# Fitting a helical minibinder to a loop-rich site on fumarate hydratase

A surface built largely from loops poses an awkward chemical problem: nonpolar side chains lie among charges and exposed backbone groups, and a binder must cover the former without leaving the latter short of partners. The target here, a Sphingobacteriales protein annotated as fumarate hydratase, presents such a site to a 71-residue minibinder that meets it with two helices. All structures and binding changes described here are computed, not measured.

Target sequence: MAKHAYLFILVLSVLAFSSCKFNPNLQGKGTERLQGVWEEDSVDYQDQKLQYSKHRFRFTCDSVYVTIQTFAKVNMYPDSCFNNGTWTEYAKGTYLTKQDTLILTATFTKSNFKQKISGCYRIGQYLPAFVIRKNTADSLYLESIQQHLQLKLTLKERTVCVQKPLN

Starting binder: GKEEKELRKFLKRQEELMKQNIDFFLEAMANQIKNKFPGISLKTISKFLKALRKLLMKQVKKFIKKQEKKQ

The two are predicted to dock like this:
Amino acid sequence: MAKHAYLFILVLSVLAFSSCKFNPNLQGKGTERLQGVWEEDSVDYQDQKLQYSKHRFRFTCDSVYVTIQTFAKVNMYPDSCFNNGTWTEYAKGTYLTKQDTLILTATFTKSNFKQKISGCYRIGQYLPAFVIRKNTADSLYLESIQQHLQLKLTLKERTVCVQKPLN
Amino acid sequence: GKEEKELRKFLKRQEELMKQNIDFFLEAMANQIKNKFPGISLKTISKFLKALRKLLMKQVKKFIKKQEKKQ
Repeated sequence: MAKHAYLFILVLSVLAFSSCKFNPNLQGKGTERLQGVWEEDSVDYQDQKLQYSKHRFRFTCDSVYVTIQTFAKVNMYPDSCFNNGTWTEYAKGTYLTKQDTLILTATFTKSNFKQKISGCYRIGQYLPAFVIRKNTADSLYLESIQQHLQLKLTLKERTVCVQKPLN
Repeated sequence: GKEEKELRKFLKRQEELMKQNIDFFLEAMANQIKNKFPGISLKTISKFLKALRKLLMKQVKKFIKKQEKKQ
């Protein structure tokens, strides 16, 4: 009885101390080959679509900042939200890569990347998953797993990860 | 208490996801309507989709509000 209780307490103590030692105080480095600003220049068949979106991804360390510009020929929103058929959405969060898969864990934000709780367009979680089909020095091809669409992005700016304190 | 707060967070997330799914669905529907009826005016498609979106968004709000009251 006493030996088993003593051993159980000892194991719990080791687990607690181990958890404390593995809490780093810096932002993660992310994926080196993705560091930079990548932008869609065009979208396949865009002239034939009634609505399409162009993406911009900024990867900095393990953080991602997303800009999504939408172009629409039809208005399905209130008139005050349609903005002549062009509007922009923003999101921020973190990302990770597992082999050839890129997964974002982000939230839609205001244009200053602060919390958005209301508005004309998307709010809440932004959780896309992509297969990385190409990642060269100046090209990034992502295939959306959920939508089966290919995003063909071009490098616009290279970034260097300067890890920030996590607080 | 704690369970009530967690339920409200869950319902808020579900509402946000339902609205996102509605917008994705309507985008796909717009293209399908144009493909099946190529002579249809963009004004007609827009009027139909706007009305449908408004209805679907209202139904989502009603559903979420009903779930909150059941708590």

Each round mutates the parent, the best design so far. Mutations always refer to the binder.

## 1. Glu16Val and Glu27Ala

In the first helix, Glu16 packs against target Ile123 and Gly124, and Glu27 hydrogen-bonds to target Gln51. Under these mutations, predicted affinity goes down sharply. No reliable pose emerges. Alanine cannot supply the bond to Gln51, a plausible cost, though valine may contribute.

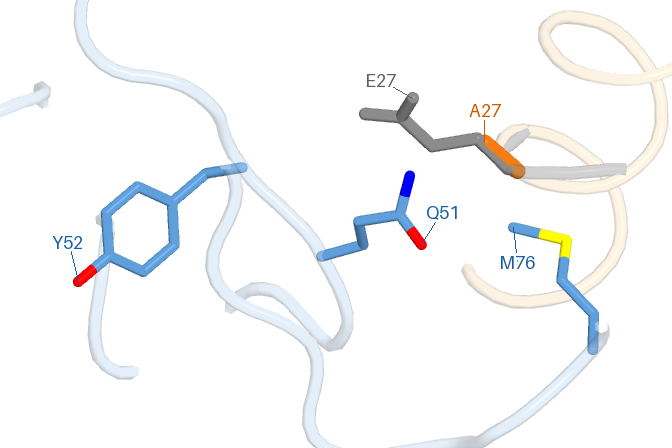
Glu27Ala overlaid on the parent's pose near target Gln51, Tyr52 and Met76, with the old side chain gray, the new one orange and target residues blue. These views use one predicted model apiece and draw its polar contacts as dashes; the text counts only contacts that most of the models share.

## 2. Glu16Ile and Leu49Trp

Glu16 lies against target Ile123 and Gly124, while Leu49, in the second helix, rests on target Met76. Relative to the parent, the pair makes the predicted interaction much weaker. The complex cannot be modelled with confidence. Isoleucine may suit the exposed loop backbone poorly, or tryptophan may be too large.

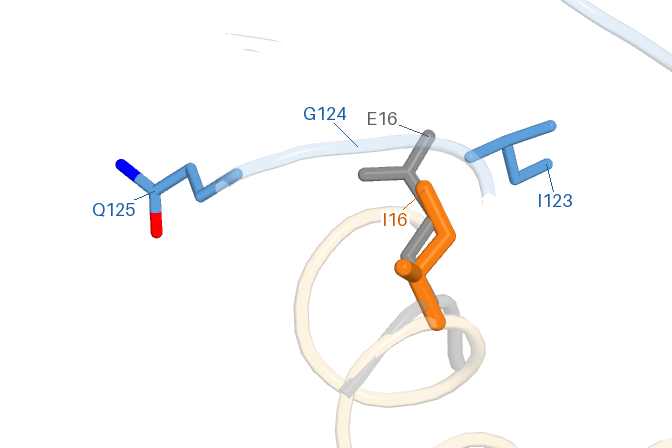
Glu16Ile overlaid on the parent's pose beside target Ile123, Gly124 and Gln125.

## 3. Ala30Leu and Lys50Leu

Ala30 only grazes target Leu50. Binder Lys50 packs on target Met76 and forms a salt bridge with target Asp79. Predicted affinity is severely compromised, and the binder's placement becomes uncertain. Leucine mimics lysine's hydrocarbon stem but lacks its charge, so losing the salt bridge is a likely contributor.

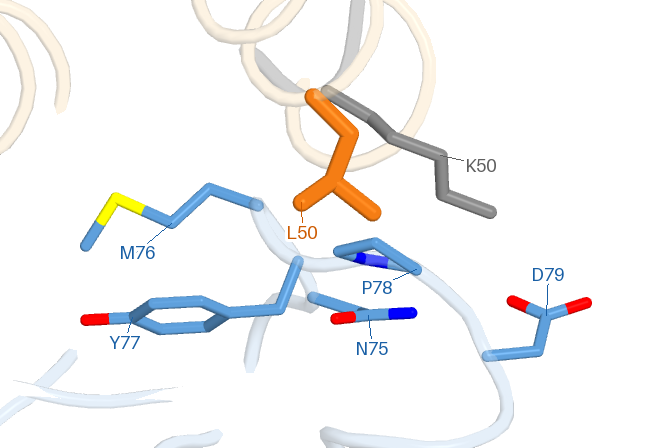
Lys50Leu overlaid on the parent's pose along target Asn75 to Asp79.

## 4. Lys34Leu, Ser46Val and Leu49Tyr

Lys34 covers target Leu50, Ser46 packs on target Val74 and hydrogen-bonds to the Asn75 backbone, and Leu49 contacts target Met76. Should the binder carry all three mutations, its affinity is expected to fall steeply. No dependable pose is found. Branched valine could crowd the loop, and tyrosine could bury an unpaired hydroxyl.

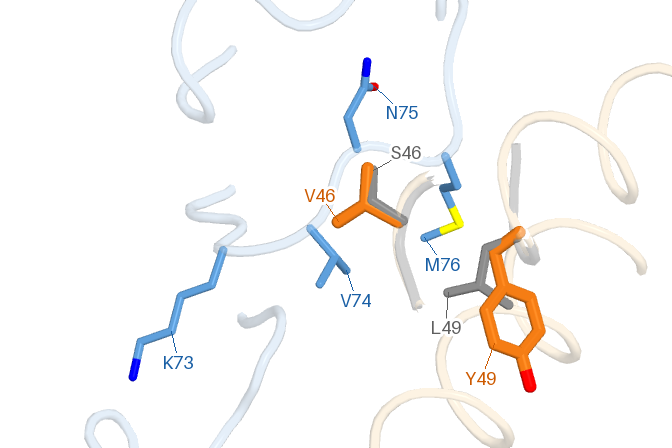
Ser46Val and Leu49Tyr overlaid on the parent's pose beside target Lys73 to Met76.

## 5. Gln20Leu and Ile45Asn

Gln20 packs on target Arg122 and hydrogen-bonds to the backbone of Ile123 and Gln125. Ile45 touches target Leu50 and Val74. This variant is predicted to bind far less tightly than the parent. Its position is unresolved, but both swaps look mismatched: a hydrocarbon faces polar backbone, and an amide faces a nonpolar patch.

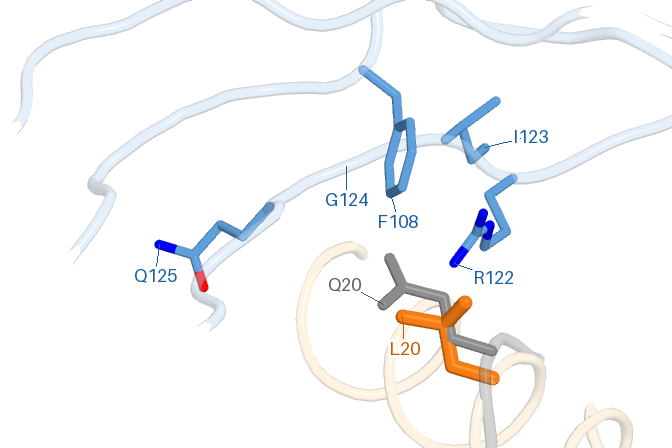
Gln20Leu overlaid on the parent's pose near target Phe108 and Arg122 to Gln125.

## 6. Ala30Met and Leu42Ala

Ala30 makes marginal contact with target Leu50, while Leu42 packs on target Leu50 and Val74. With these mutations, predicted affinity drops a long way. No credible complex results, and the contacts do not explain why. The failure may belong to this combination in this parent.

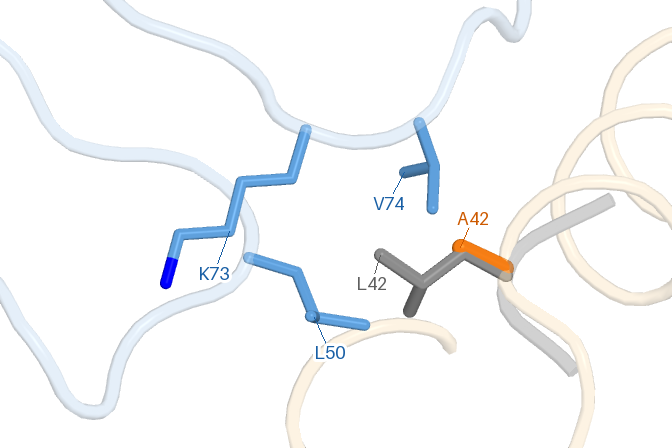
Leu42Ala overlaid on the parent's pose near target Leu50, Lys73 and Val74.

## 7. Glu16Asn and Gln20Asn

Glu16 meets target Ile123 and Gly124, and Gln20 packs on target Arg122 while bonding to the backbone of Ile123 and Gln125. The pair makes the modelled interaction stronger, and this variant becomes the parent.

Asn16 still packs on Ile123. Asn20 keeps the Arg122 contact and the Ile123 hydrogen bond, but releases Gln125. Since the gain comes without added contacts, short neutral amides may simply fit this loop more comfortably.

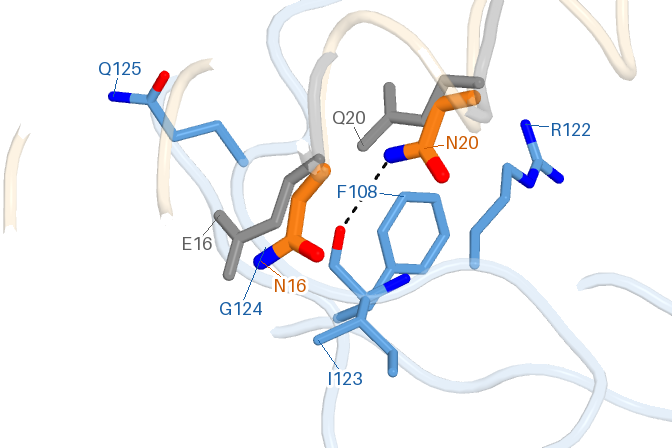
Gln20Asn and Glu16Asn beside target Phe108 and Arg122 to Gln125.

## 8. Leu26Val, Glu27Lys and Ser46Leu

Leu26 rests on target Met76, Glu27 bonds to target Gln51, and Ser46 bonds to the backbone of target Asn75. Predicted affinity is badly compromised, with no trustworthy pose. Charge reversal at 27 and extra bulk at 46 are both plausible causes, and valine may also fall short of Met76.

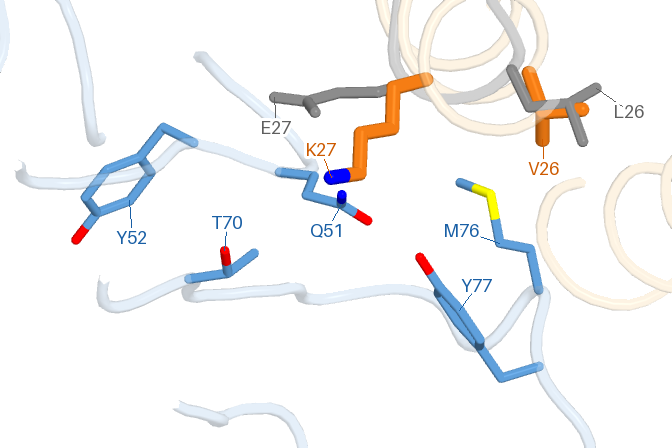
Glu27Lys and Leu26Val overlaid on the parent's pose near target Gln51, Met76 and Tyr77.

## 9. Phe24Asp, Ser46Gly and Leu49Phe

Phe24 packs on target Gln147, Ser46 bonds to the target's Asn75 backbone, and Leu49 lies on target Met76. With all three mutations, affinity is expected to rise, and they are carried forward.

Asp24 forms a salt bridge with target Arg122, an attractive explanation, although no variant isolates it. Phe49 stays on Met76, consistent with the favorable packing of aromatic rings against methionine. Gly46 only brushes the loop, so serine's hydrogen bond appears dispensable here. Binder Leu26 and Arg53 leave Met76, and binder Lys50 leaves Asn75.

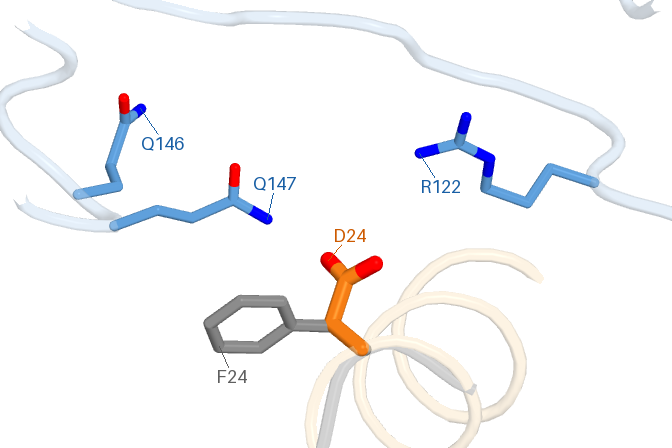
Phe24Asp among target Arg122, Gln146 and Gln147.

## 10. Asn20Glu, Ala30Trp and Asn35Ser

Asn20 packs on target Arg122 and bonds to the Ile123 backbone. Ala30 skims target Leu50 and Met76, and Asn35 skims target Gln48. The variant is predicted to bind much less tightly than the parent, and cannot be placed reliably. Glutamate cannot donate a hydrogen bond as an amide can, and tryptophan may overfill the space at 30.

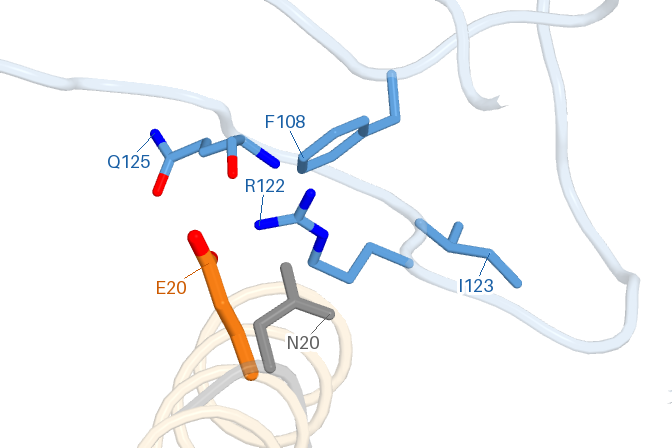
Asn20Glu overlaid on the parent's pose near target Phe108, Arg122, Ile123 and Gln125.

## 11. Asn16Asp, Lys34Arg and Leu42Glu

Asn16, Lys34 and Leu42 pack on target Ile123, Leu50 and Val74, respectively. Under these mutations, computed affinity goes down markedly. No convincing pose remains. Two carboxylates now occupy positions that faced nonpolar side chains, where shedding water would be costly, though the arginine may also matter.

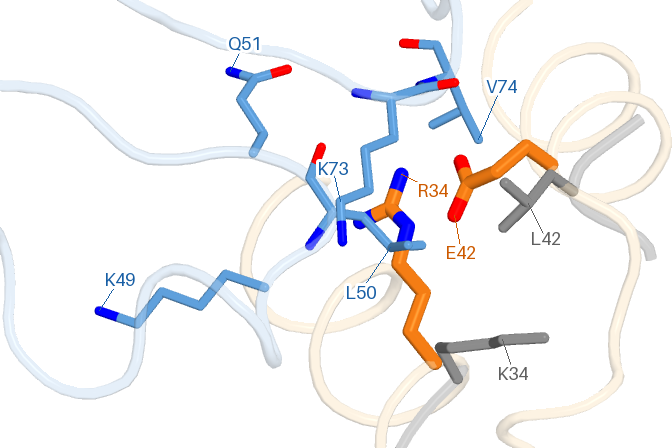
Leu42Glu and Lys34Arg overlaid on the parent's pose near target Lys49, Leu50 and Val74.

## 12. Asn21Ser, Lys34His and Leu42Ala

Asn21 has no persistent target contact, Lys34 lies on target Leu50, and Leu42 on target Val74. Together the mutations make the predicted interaction stronger, giving a new parent.

His34 keeps the Leu50 contact, perhaps helped by its compact, flat ring. Ser21 stays clear of the target, Ala42 scarcely reaches it, and binder Asp23 gains packing on target Tyr77, suggesting a small resettling. Leu42Ala also featured in round 6, so its effect evidently needs to be read in context.

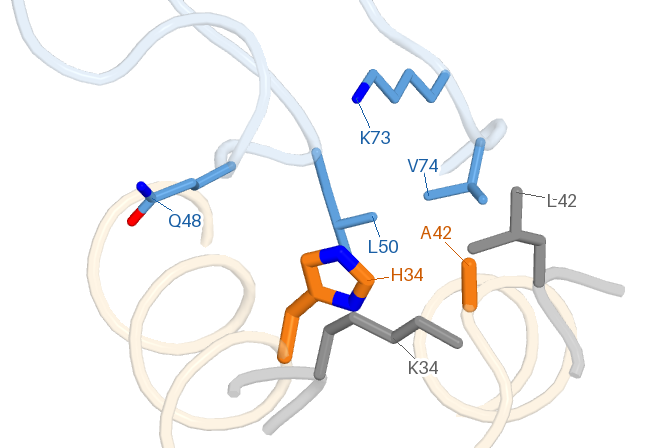
Leu42Ala and Lys34His near target Gln48, Leu50, Lys73 and Val74.

## 13. Asn20Gln, Asp23Trp and Glu27Thr

Asn20 engages target Arg122 and the Ile123 backbone, Asp23 packs on target Tyr77, and Glu27 bonds to target Gln51. Predicted affinity is compromised, so the parent stands.

Gln20 regains the backbone bond to target Gln125 and reaches Phe108, while Trp23 and Thr27 keep their predecessors' partners. These contacts do not account for the decline, which shows that a more extensive interface need not be predicted to bind better.

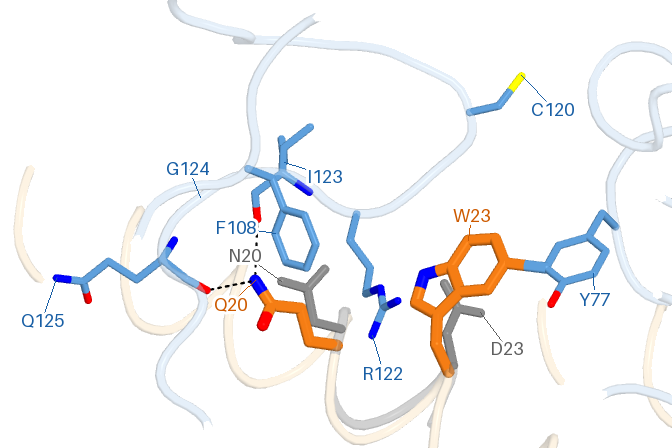
Asn20Gln and Asp23Trp near target Tyr77, Phe108 and Arg122 to Gln125.

## 14. Ala28Ile, Ala30Met and Gln32Glu

Ala30 packs on target Met76, whereas Ala28 and Gln32 make no lasting contact. Should the binder carry these mutations, its affinity is expected to hold steady. The parent is retained.

Ile28 reaches target Gln147, Met30 packs on target Leu50 and Val74, and Glu32 remains free. Binder Leu26 and Arg53 return to Met76, yet the added packing brings no net benefit. Methionine at 30 is tolerated alongside Ala42 here, unlike in round 6, suggesting that the surrounding sequence matters.

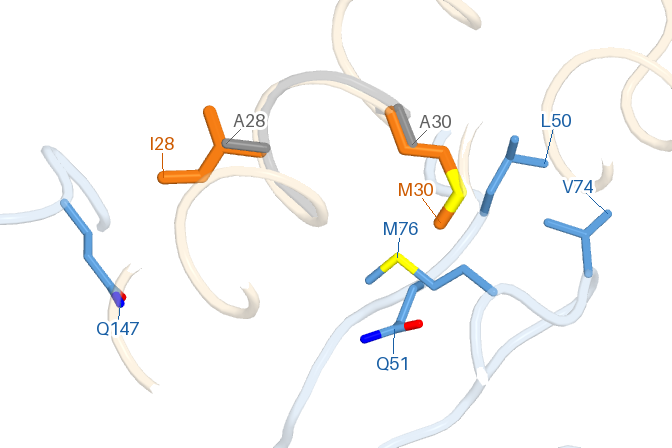
Ala30Met and Ala28Ile near target Leu50, Val74, Met76 and Gln147.

## 15. Leu17Ile and Ile45Val

Leu17 lightly touches target Gln125, and Ile45 packs on target Leu50. This variant is predicted to bind about as tightly as the parent, which is kept. Both contacts persist, probably because the swaps preserve nonpolar character and valine still reaches Leu50.

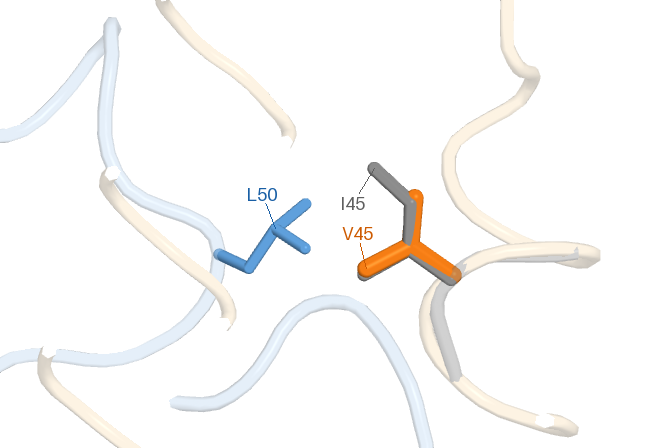
Ile45Val beside target Leu50.

## 16. Arg13Gln, Leu17Gln and Glu27Asn

Arg13 packs on target Gln125, Leu17 grazes the same residue, and Glu27 bonds to target Gln51. Under this set, predicted affinity goes down, and the mutations are dropped.

Gln13 loses contact, Gln17 gains a bond to the Gln125 backbone, and Asn27 still bonds to Gln51. As with threonine in round 13, a shorter side chain at 27 may make that bond with poorer geometry.

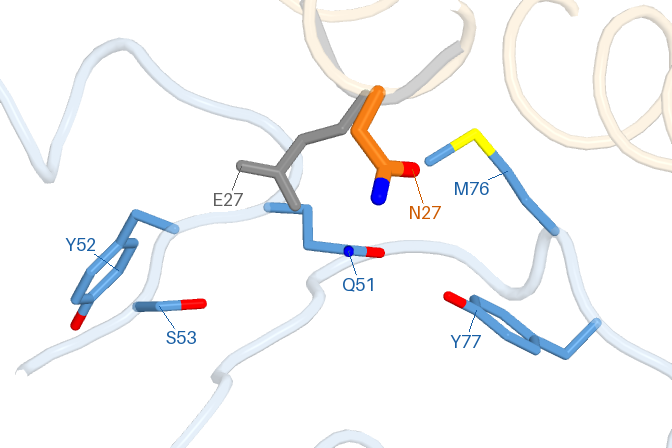
Glu27Asn near target Gln51, Tyr52, Ser53, Met76 and Tyr77.

## 17. Glu27Asn, Asn31Pro and Phe49Ile

Glu27 bonds to target Gln51. Asn31 packs on target Lys49 and bonds to the backbone of target Leu50 and Gln51, while binder Phe49 covers target Met76. The mutations make the predicted interaction far weaker, and are discarded.

Ile49 stays on Met76, but Asn27 hardly reaches Gln51, Pro31 loses contact, and the salt bridge from binder Asp24 to target Arg122 disappears. New hydrogen bonds from binder Asp23 and Arg53 do not compensate. Proline is the leading suspect, since it removes the amide and tends to distort a helix.

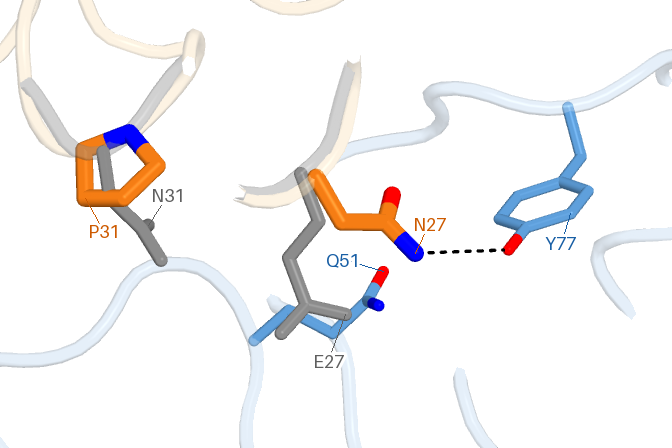
Glu27Asn and Asn31Pro near target Gln51 and Tyr77, with the old binder overlaid on the new pose.

## 18. Arg13Asp, Glu27Gln and Asn35Arg

Arg13 rests on target Gln125, Glu27 bonds to target Gln51, and Asn35 brushes target Gln48. Predicted affinity is essentially unaltered, and the parent stays.

Asp13 loses contact as binder Leu17 settles onto Gln125, and Arg35 remains peripheral. Gln27 preserves the bond to Gln51, suggesting that reach and hydrogen bonding matter more here than negative charge.

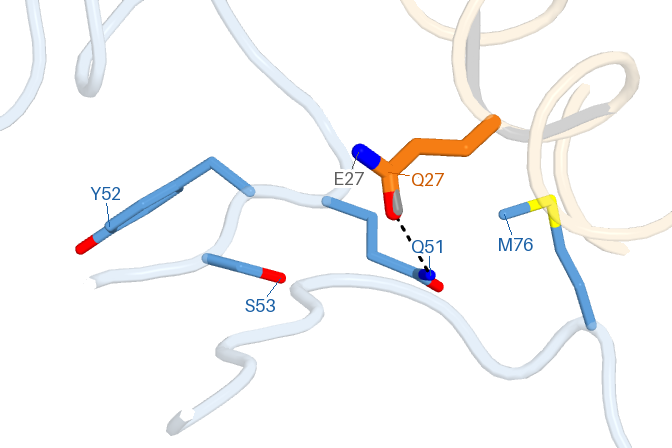
Glu27Gln near target Gln51, Tyr52, Ser53 and Met76.

## What this target wants from a binder

The best design comes from round 12 and carries Glu16Asn, Gln20Asn, Asn21Ser, Phe24Asp, Lys34His, Leu42Ala, Ser46Gly and Leu49Phe. Its interface is modelled with confidence, and it is predicted to bind far better than the starting binder.

Final binder: GKEEKELRKFLKRQENLMKNSIDDFLEAMANQIHNKFPGISAKTIGKFFKALRKLLMKQVKKFIKKQEKKQ

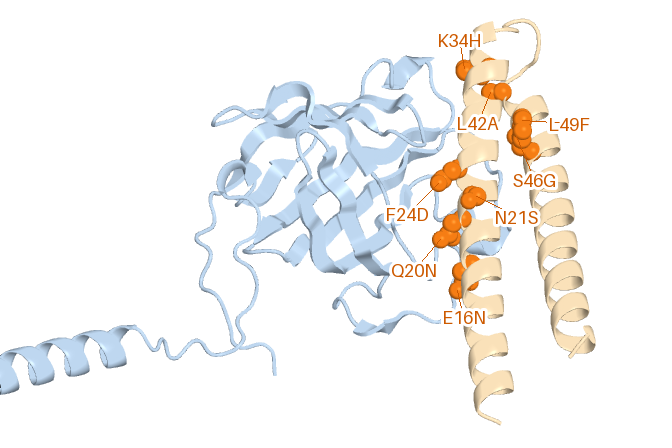
The final complex, with the target pale blue, the binder pale orange and side chains that differ from the start shown as orange spheres.

Because mutations were tested in groups, preferences at single positions are inferences. Along the first helix, the predictions favor well-matched polar groups: short neutral amides at 16 and 20 against the target's Ile123 loop, aspartate at 24 opposite target Arg122, glutamate or glutamine at 27 for target Gln51, and asparagine at 31 for the neighboring backbone.

Over the target's nonpolar residues, they favor moderate bulk: His34 and isoleucine or valine at 45 on target Leu50, and Phe49 on target Met76. Binder Lys50 pairs with target Asp79, while binder Asp23 and Arg53 pack on target Tyr77. Alanine suffices at 42 and glycine at 46, and positions 13 and 35 appear permissive.

The predictions argue against aliphatic or acidic residues at 16 and 20, short or positive ones at 27, proline at 31, larger side chains at 46, tryptophan at 30 or 49, and losing the lysine at 50. They favor matching each side chain's length and polarity to its partner over simply adding contacts.